Fitting a helical minibinder to dihydroneopterin aldolase 2

A binder for this site on dihydroneopterin aldolase 2, from seed plants, had to cover a chemically mixed surface. Aromatic and aliphatic side chains lay close to lysines and glutamates, spread over strands, loops and helices. The problem was to bury the greasy groups while leaving the polar ones a partner or access to water.

Target sequence: MEKDMAMMGDKLILRGLKFYGFHGAIPEEKTLGQMFMLDIDAWMCLKKAGLSDNLADSVSYVDIYNVAKEVVEGSSRNLLERVAGLIASKTLEISPRITAVRVKLWKPNVALIQSTIDYLGVEIFRDRATE

Starting binder, 89 residues: DNDEEVDKELKKLMKKAMRLIEEYVDKGGSEEALEKLQKKLMKLMRNFIKRLEKNGVDDKEALKLLIQLMPQIQQAIMEEMEKRRRRKQ

Predicted complex (target, then binder):
Amino acid sequence: MEKDMAMMGDKLILRGLKFYGFHGAIPEEKTLGQMFMLDIDAWMCLKKAGLSDNLADSVSYVDIYNVAKEVVEGSSRNLLERVAGLIASKTLEISPRITAVRVKLWKPNVALIQSTIDYLGVEIFRDRATE
Amino acid sequence: DNDEEVDKELKKLMKKAMRLIEEYVDKGGSEEALEKLQKKLMKLMRNFIKRLEKNGVDDKEALKLLIQLMPQIQQAIMEEMEKRRRRKQ
């Protein structure tokens, strides 16, 4: 049974992020590239920012977006697990206020195998205890 | 009218991508050349997506078009590589 206390609390939500990248172990993935889709949750207490109306008491979702962009558009990796793990760890590094991160990363349809599926991907969860 | 414009952008994308990949193959496929190819293709794909969005194609539909396009591009590459293999004999 997965302990999921972070999924019960306040979080920042990013949905439908899209970047072009060259991740994959198959040579055509490295030469042609493809679109990658992401959803990200970043758990942190939002009460202080909600009371103060001050961005300094929160985390900018643009910073989280830029982490994802830099990783997916950066160096080619062989595994989605590696890409998602890098995004999660770098998102945690944005601020100590972020206590946990969920990353769902998927390929909408890999051209070589996708005639019978909608997408394939990974979904990972990281907190500061398991990072 | 929009369909005709999208088709024009698809043809441009395929032509430019094929040229870039042919240049990469002609240069012997070094790691340095691969990184340069990846950067050029990324820019090409970003520009293609921006133009589709400008023509009223939302992100999800642009993604579906890229998914449909990828097998055609991969097929064209494999056919070109096969032609080159035959000429090398």

The binder began with its second helix against target Y20, F22, K30, T31 and E73, and its third against target L32, M35, P108, A111 and L112. All structures and outcomes described here were computed, and none was measured in an experiment. Each variant was built from and compared with the parent, meaning the best design up to that point.

The first variant combined Q38L with M45F, and its predicted affinity was much lower. In the parent, binder Q38 lay against target F22 and hydrogen-bonded to the backbone of target K30, while binder M45 rested on target Y20. The variant could not be placed reliably on the target. Leucine cannot form that hydrogen bond and phenylalanine is stiffer than methionine, so either mutation could have been responsible.

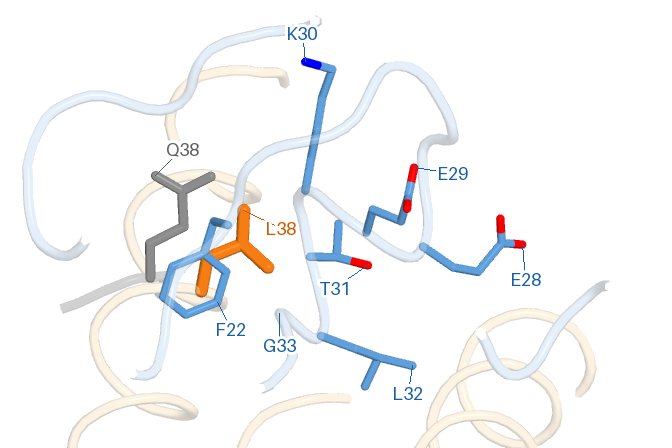
Binder Q38L near target F22 and E28 through G33, with the variant overlaid on the earlier pose; in the close-ups, old side chains are gray, new ones orange and target residues blue. Throughout, dashed lines are the polar contacts of just the one model drawn; the description keeps to bonds found in a majority of the models.

Q38K alone had a strongly negative predicted effect. The glutamine's contacts with target F22 and K30 gave way to an uncertain binding arrangement. Lysine can donate hydrogen bonds, so that ability was evidently not enough; its shape or positive charge may have suited the site poorly.

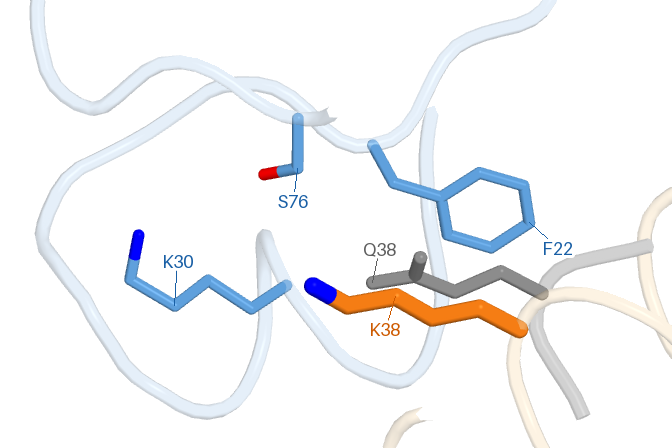
Binder Q38K with target F22, K30 and S76.

With M42I, predicted affinity was lower. Binder M42 had reached target Y20, F22 and E73, but the isoleucine version had no dependable placement. Isoleucine branches close to the backbone and may have crowded a space through which methionine could bend.

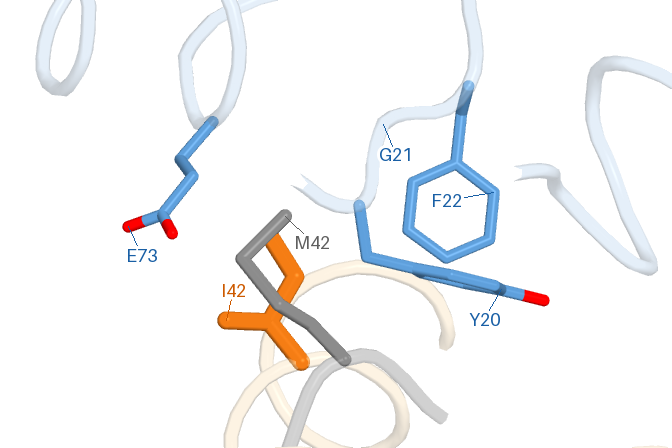
Binder M42I beside target Y20, G21, F22 and E73.

M42G gave higher predicted affinity and became the parent. Glycine retained only a faint contact with target F22, while binder R46 now lay against target E73, its salt-bridge partner. Together with the isoleucine result, this suggested that bulk at position 42 obstructed the fit. Glycine usually costs helix stability, but here the room it made apparently mattered more.

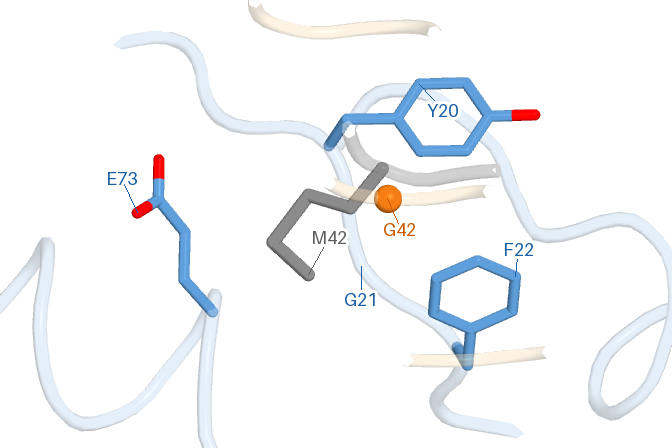
Binder M42G beside target Y20, G21, F22 and E73.

Pairing L41P with L63I made predicted affinity much lower. Binder L41 had covered target F22 and L32, and binder L63 had met target K18, M35 and M37. No reliable complex emerged for the variant. Proline interrupts a helix's backbone hydrogen bonds, making L41P the natural suspect, although the mutations were not separated.

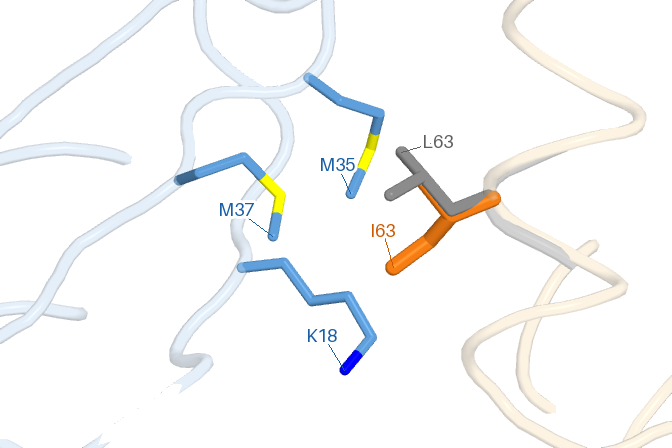
Binder L63I near target K18, M35 and M37, with the variant overlaid on the earlier pose.

For L37M with M70F, the predicted effect was negative. Binder position 37 still touched target T31, and the ring at 70 added target M35 to the methionine's contact with target Y20. Elsewhere, binder Y24 lost target T31 and binder L63 lost target K18. One or both replacements may have shifted the binder, trading a local gain for losses farther away.

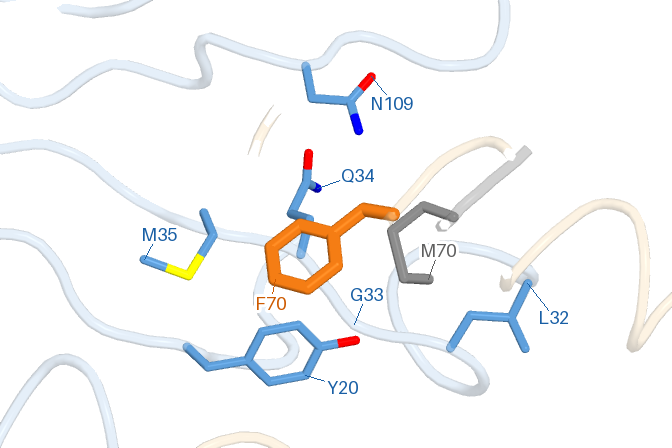
Binder M70F among target Y20, L32, G33, Q34, M35 and N109.

Predicted affinity was much lower for M45E. Binder M45 had offered a nonpolar surface to the ring of target Y20, and with glutamate the binder's position became uncertain. A likely reason was the cost of stripping water from a carboxylate to set it against an aromatic ring.

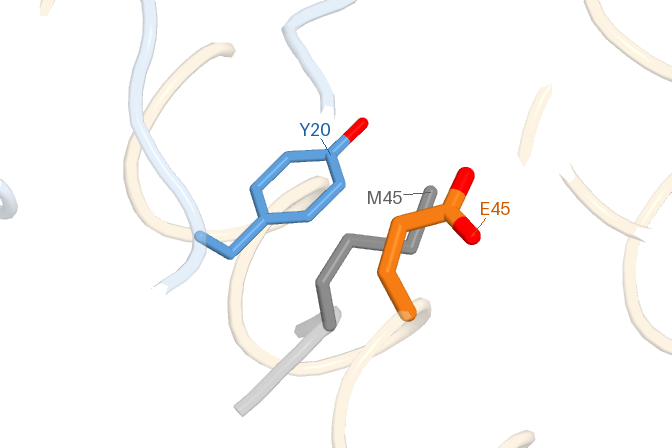
Binder M45E next to target Y20.

Q38I and R46N together had a strongly negative predicted effect. Isoleucine could not reproduce binder Q38's hydrogen bond to the target K30 backbone, and short, neutral asparagine could not replace binder R46's salt bridge to target E73. The variant had no trustworthy binding arrangement, and the damage could not be divided between the two mutations.

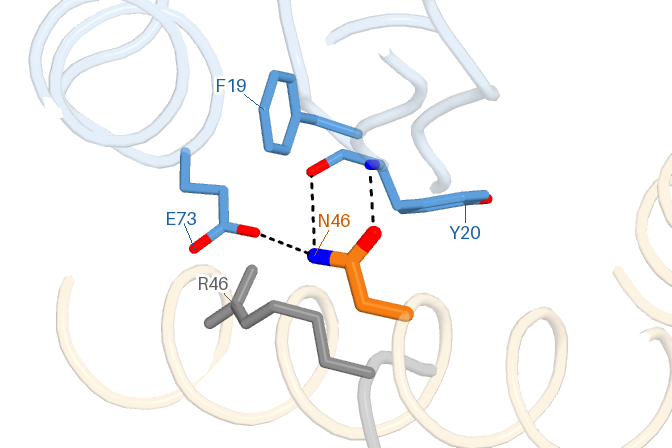
Binder R46N near target F19, Y20 and E73.

Y24R, in the first helix, led to lower predicted affinity. Binder Y24 had leaned on target T31, whereas arginine found no lasting partner. Binder L34 and L37 also lost T31, though binder I67 picked up target N109. The tyrosine may have helped hold a nonpolar cluster around the threonine.

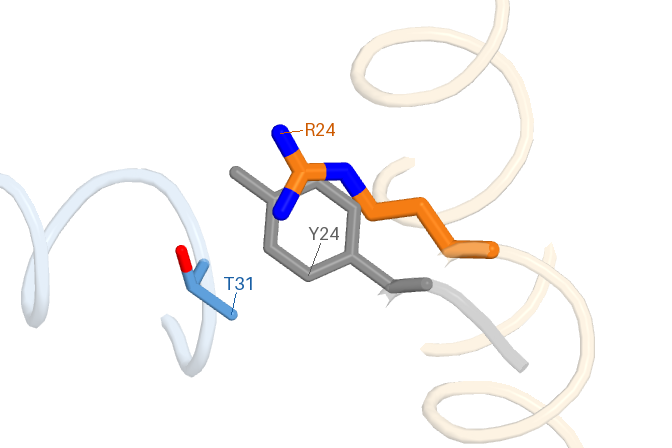
Binder Y24R near target T31.

The combination of A62L and L63M had higher predicted affinity and was carried forward. Binder A62 had made no persistent contact, and leucine only grazed target M35. At 63, methionine kept target M35, gave up K18 and M37, and reached P108, which binder I67 released. New contacts also joined binder I49 to target Y20, binder I73 to target L32, and binder Q74 to target E28. This suggested a broader settling of the interface, for which neither mutation could be credited alone.

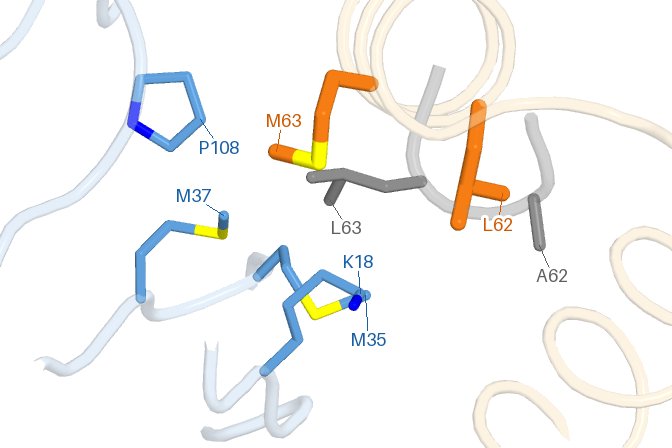
Binder L63M and A62L with target K18, M35, M37 and P108.

D7E with P71Q had a positive predicted effect, and this variant became the parent. Neither binder position held a consistent target contact in the parent or the variant, so contacts did not explain the gain. Removing a proline may have steadied the third helix, and glutamate favors helices more than aspartate does, but neither idea was tested separately.

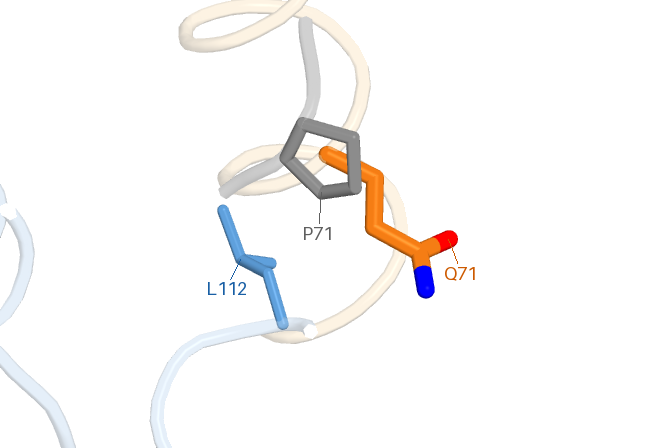
Binder P71Q with target L112.

When Q38R was combined with Q74K, predicted affinity was lower. Binder R38 kept the glutamine's contacts with target F22 and the K30 backbone and added target S76. Binder Q74 had hydrogen-bonded to target E28 and touched target L112; lysine formed a salt bridge to E28 but left L112. Binder Y24 also lost target T31, and binder L34 lost target K30. The new interactions apparently did not repay these losses.

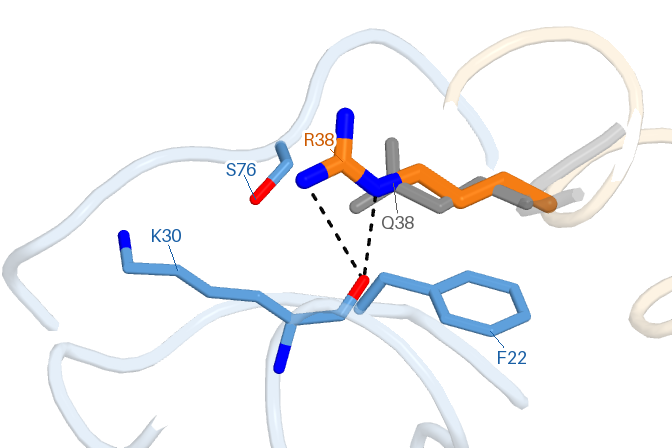
Binder Q38R with target F22, K30 and S76.

The predicted effect of M63F plus L66H was negative. In this parent, binder M63 touched target M35, M37 and P108, and phenylalanine did the same. Histidine at binder position 66 left target M35 for Y20 and Q34, hydrogen-bonding to Y20. Lost nonpolar cover on M35 or a poorer fit of the rigid ring at 63 could each have accounted for the result.

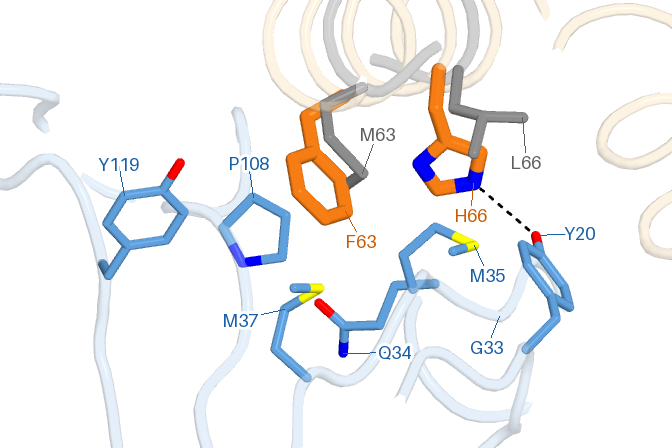
Binder M63F and L66H among target Y20, G33, Q34, M35, M37, P108 and Y119.

A variant carrying R46M and I67A had lower predicted affinity. Binder R46 had formed both a salt bridge with target E73 and a hydrogen bond to the target Y20 backbone; methionine made neither and touched target F19 instead. Binder I67 had no regular partner, and alanine just brushed target A111. Binder E53 gained target K18 and binder L62 sat more firmly on target M35, while binder L34 lost target K30. Losing the arginine's polar bonds seemed the likelier cause.

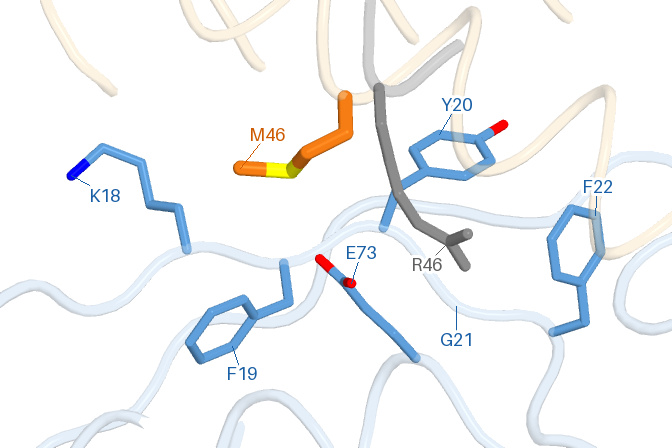
Binder R46M with target K18, F19, Y20, G21, F22 and E73.

Q74K by itself left predicted affinity about the same, and the parent was kept. The lysine stayed against target E28 but lacked the glutamine's hydrogen bond and its contact with target L112, and this time no salt bridge appeared. Those particular interactions thus seemed to contribute little, or were offset by the attraction between opposite charges.

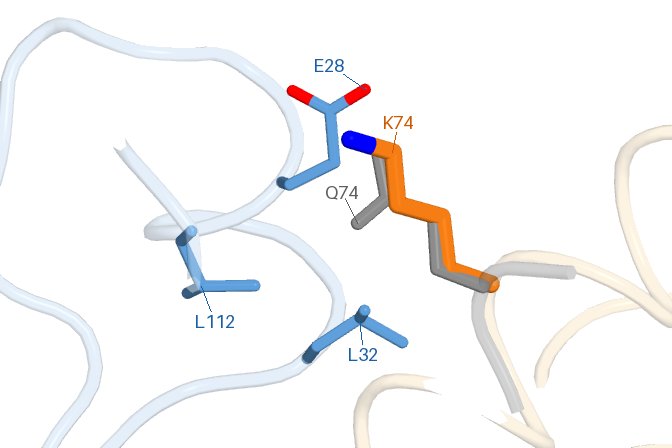
Binder Q74K near target E28, L32 and L112.

On its own, Q38R had a negative predicted effect. Arginine preserved the contact with target F22 and the hydrogen bond to the K30 backbone, yet binder L34 again lost K30. This mutation was therefore sufficient to explain the earlier decline alongside Q74K. The larger, charged side chain may have disturbed the local fit even while making glutamine's bond.

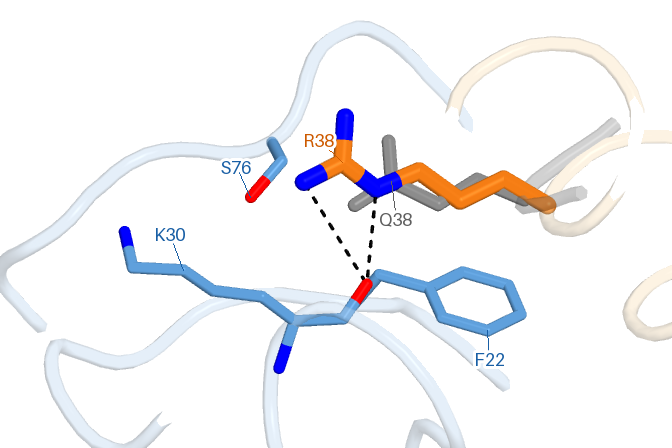
Binder Q38R with target F22, K30 and S76.

Predicted affinity was lower with I73H. Binder I73 had rested on target L32, whereas histidine made no sustained contact. Binder I77 moved into closer contact with L32 but evidently did not compensate. A polar ring was probably a poorer partner for leucine than an aliphatic side chain.

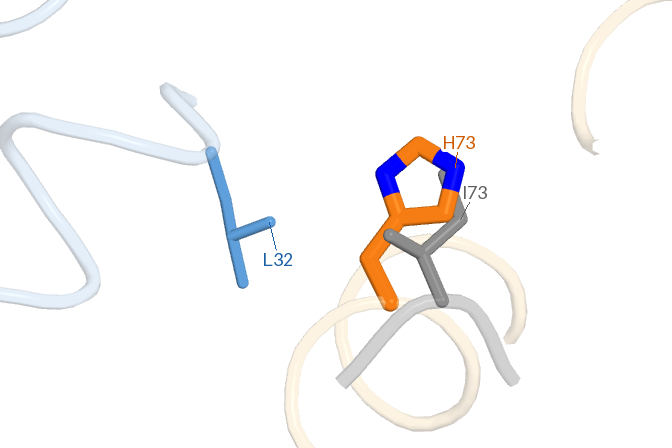
Binder I73H near target L32.

Combining R46M with Q74K gave a negative predicted effect. Binder M46 again exchanged the arginine's bonds to target E73 and Y20 for contact with target F19, and binder K74 left target E28 and L112, only skimming L32. Binder L62 drew closer to target M35, but binder L34 lost target K30 and binder K50 approached the like-charged target K69. Since Q74K alone had been neutral, R46M was the probable cause.

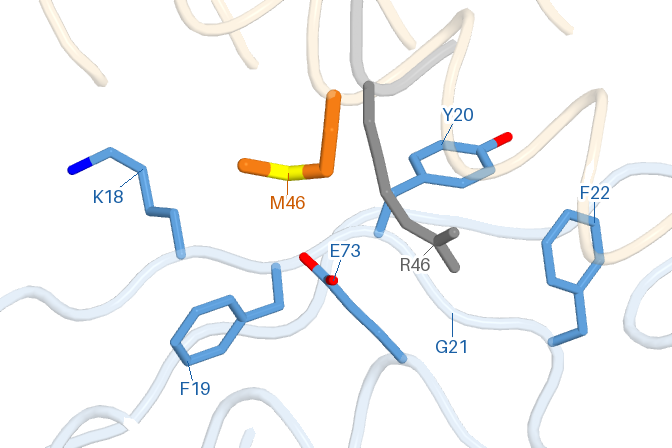
Binder R46M with target K18, F19, Y20, G21, F22 and E73.

Q38R together with I77L had lower predicted affinity. Binder R38 retained target F22 and the K30 hydrogen bond and reached target S76, while binder L34 once more lost K30. Leucine at binder position 77 gave up the isoleucine's marginal contact with target L32. The outcome resembled that of Q38R alone and said little about I77L.

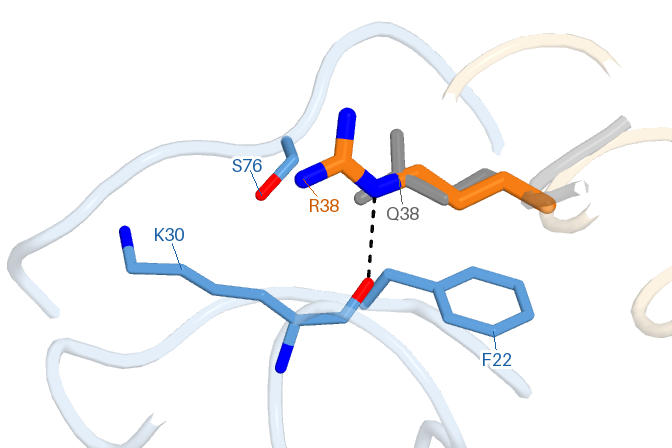
Binder Q38R with target F22, K30 and S76.

The best design overall carried D7E, M42G, A62L, L63M and P71Q. Its predicted affinity was much higher than that of the starting binder, and its interface was modelled with confidence.

Final binder: DNDEEVEKELKKLMKKAMRLIEEYVDKGGSEEALEKLQKKLGKLMRNFIKRLEKNGVDDKELMKLLIQLMQQIQQAIMEEMEKRRRRKQ

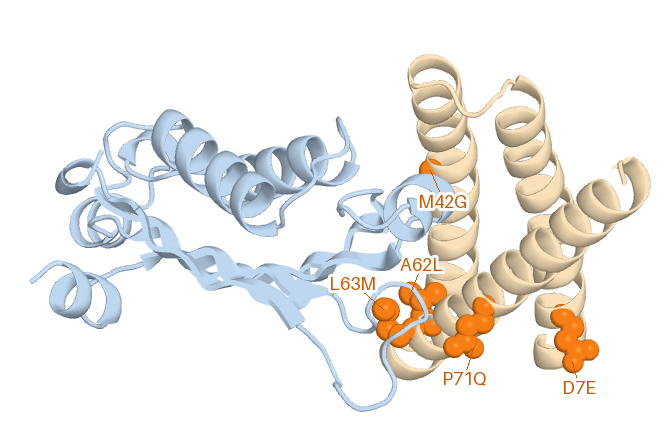
The whole final complex, with the target in pale blue, the binder in pale orange and side chains that differ from the start as orange spheres.

For this target, the predictions favored a broad nonpolar face held by a few well-placed polar groups. Binder Y24, L34 and L37 gathered around target T31, binder L41 and I73 covered target L32, and L41 also met target F22. Binder M45 and I49 lay on target Y20. Binder M63 and L66 covered target M35, with the flexible methionine extending to M37 and P108. Introducing a charge at 24 or 45, or a polar ring at 73, was disfavored.

Among the polar groups, the predictions favored glutamine at binder position 38, against target F22 and bonded to the K30 backbone; every variant replacing it fared worse. They also favored arginine at 46, bridging target E73 and the Y20 backbone, although it was only ever replaced in paired mutations. Binder D59 formed a salt bridge with target K18 but went untested, and position 74, by target E28, accepted glutamine or lysine.

Finally, the predictions favored leaving room at binder position 42, where glycine outperformed methionine and isoleucine, and, more tentatively, keeping proline out of the contacting helices. An added hydrogen bond or salt bridge was no assurance of higher predicted affinity, particularly when existing nonpolar contacts were lost along the way.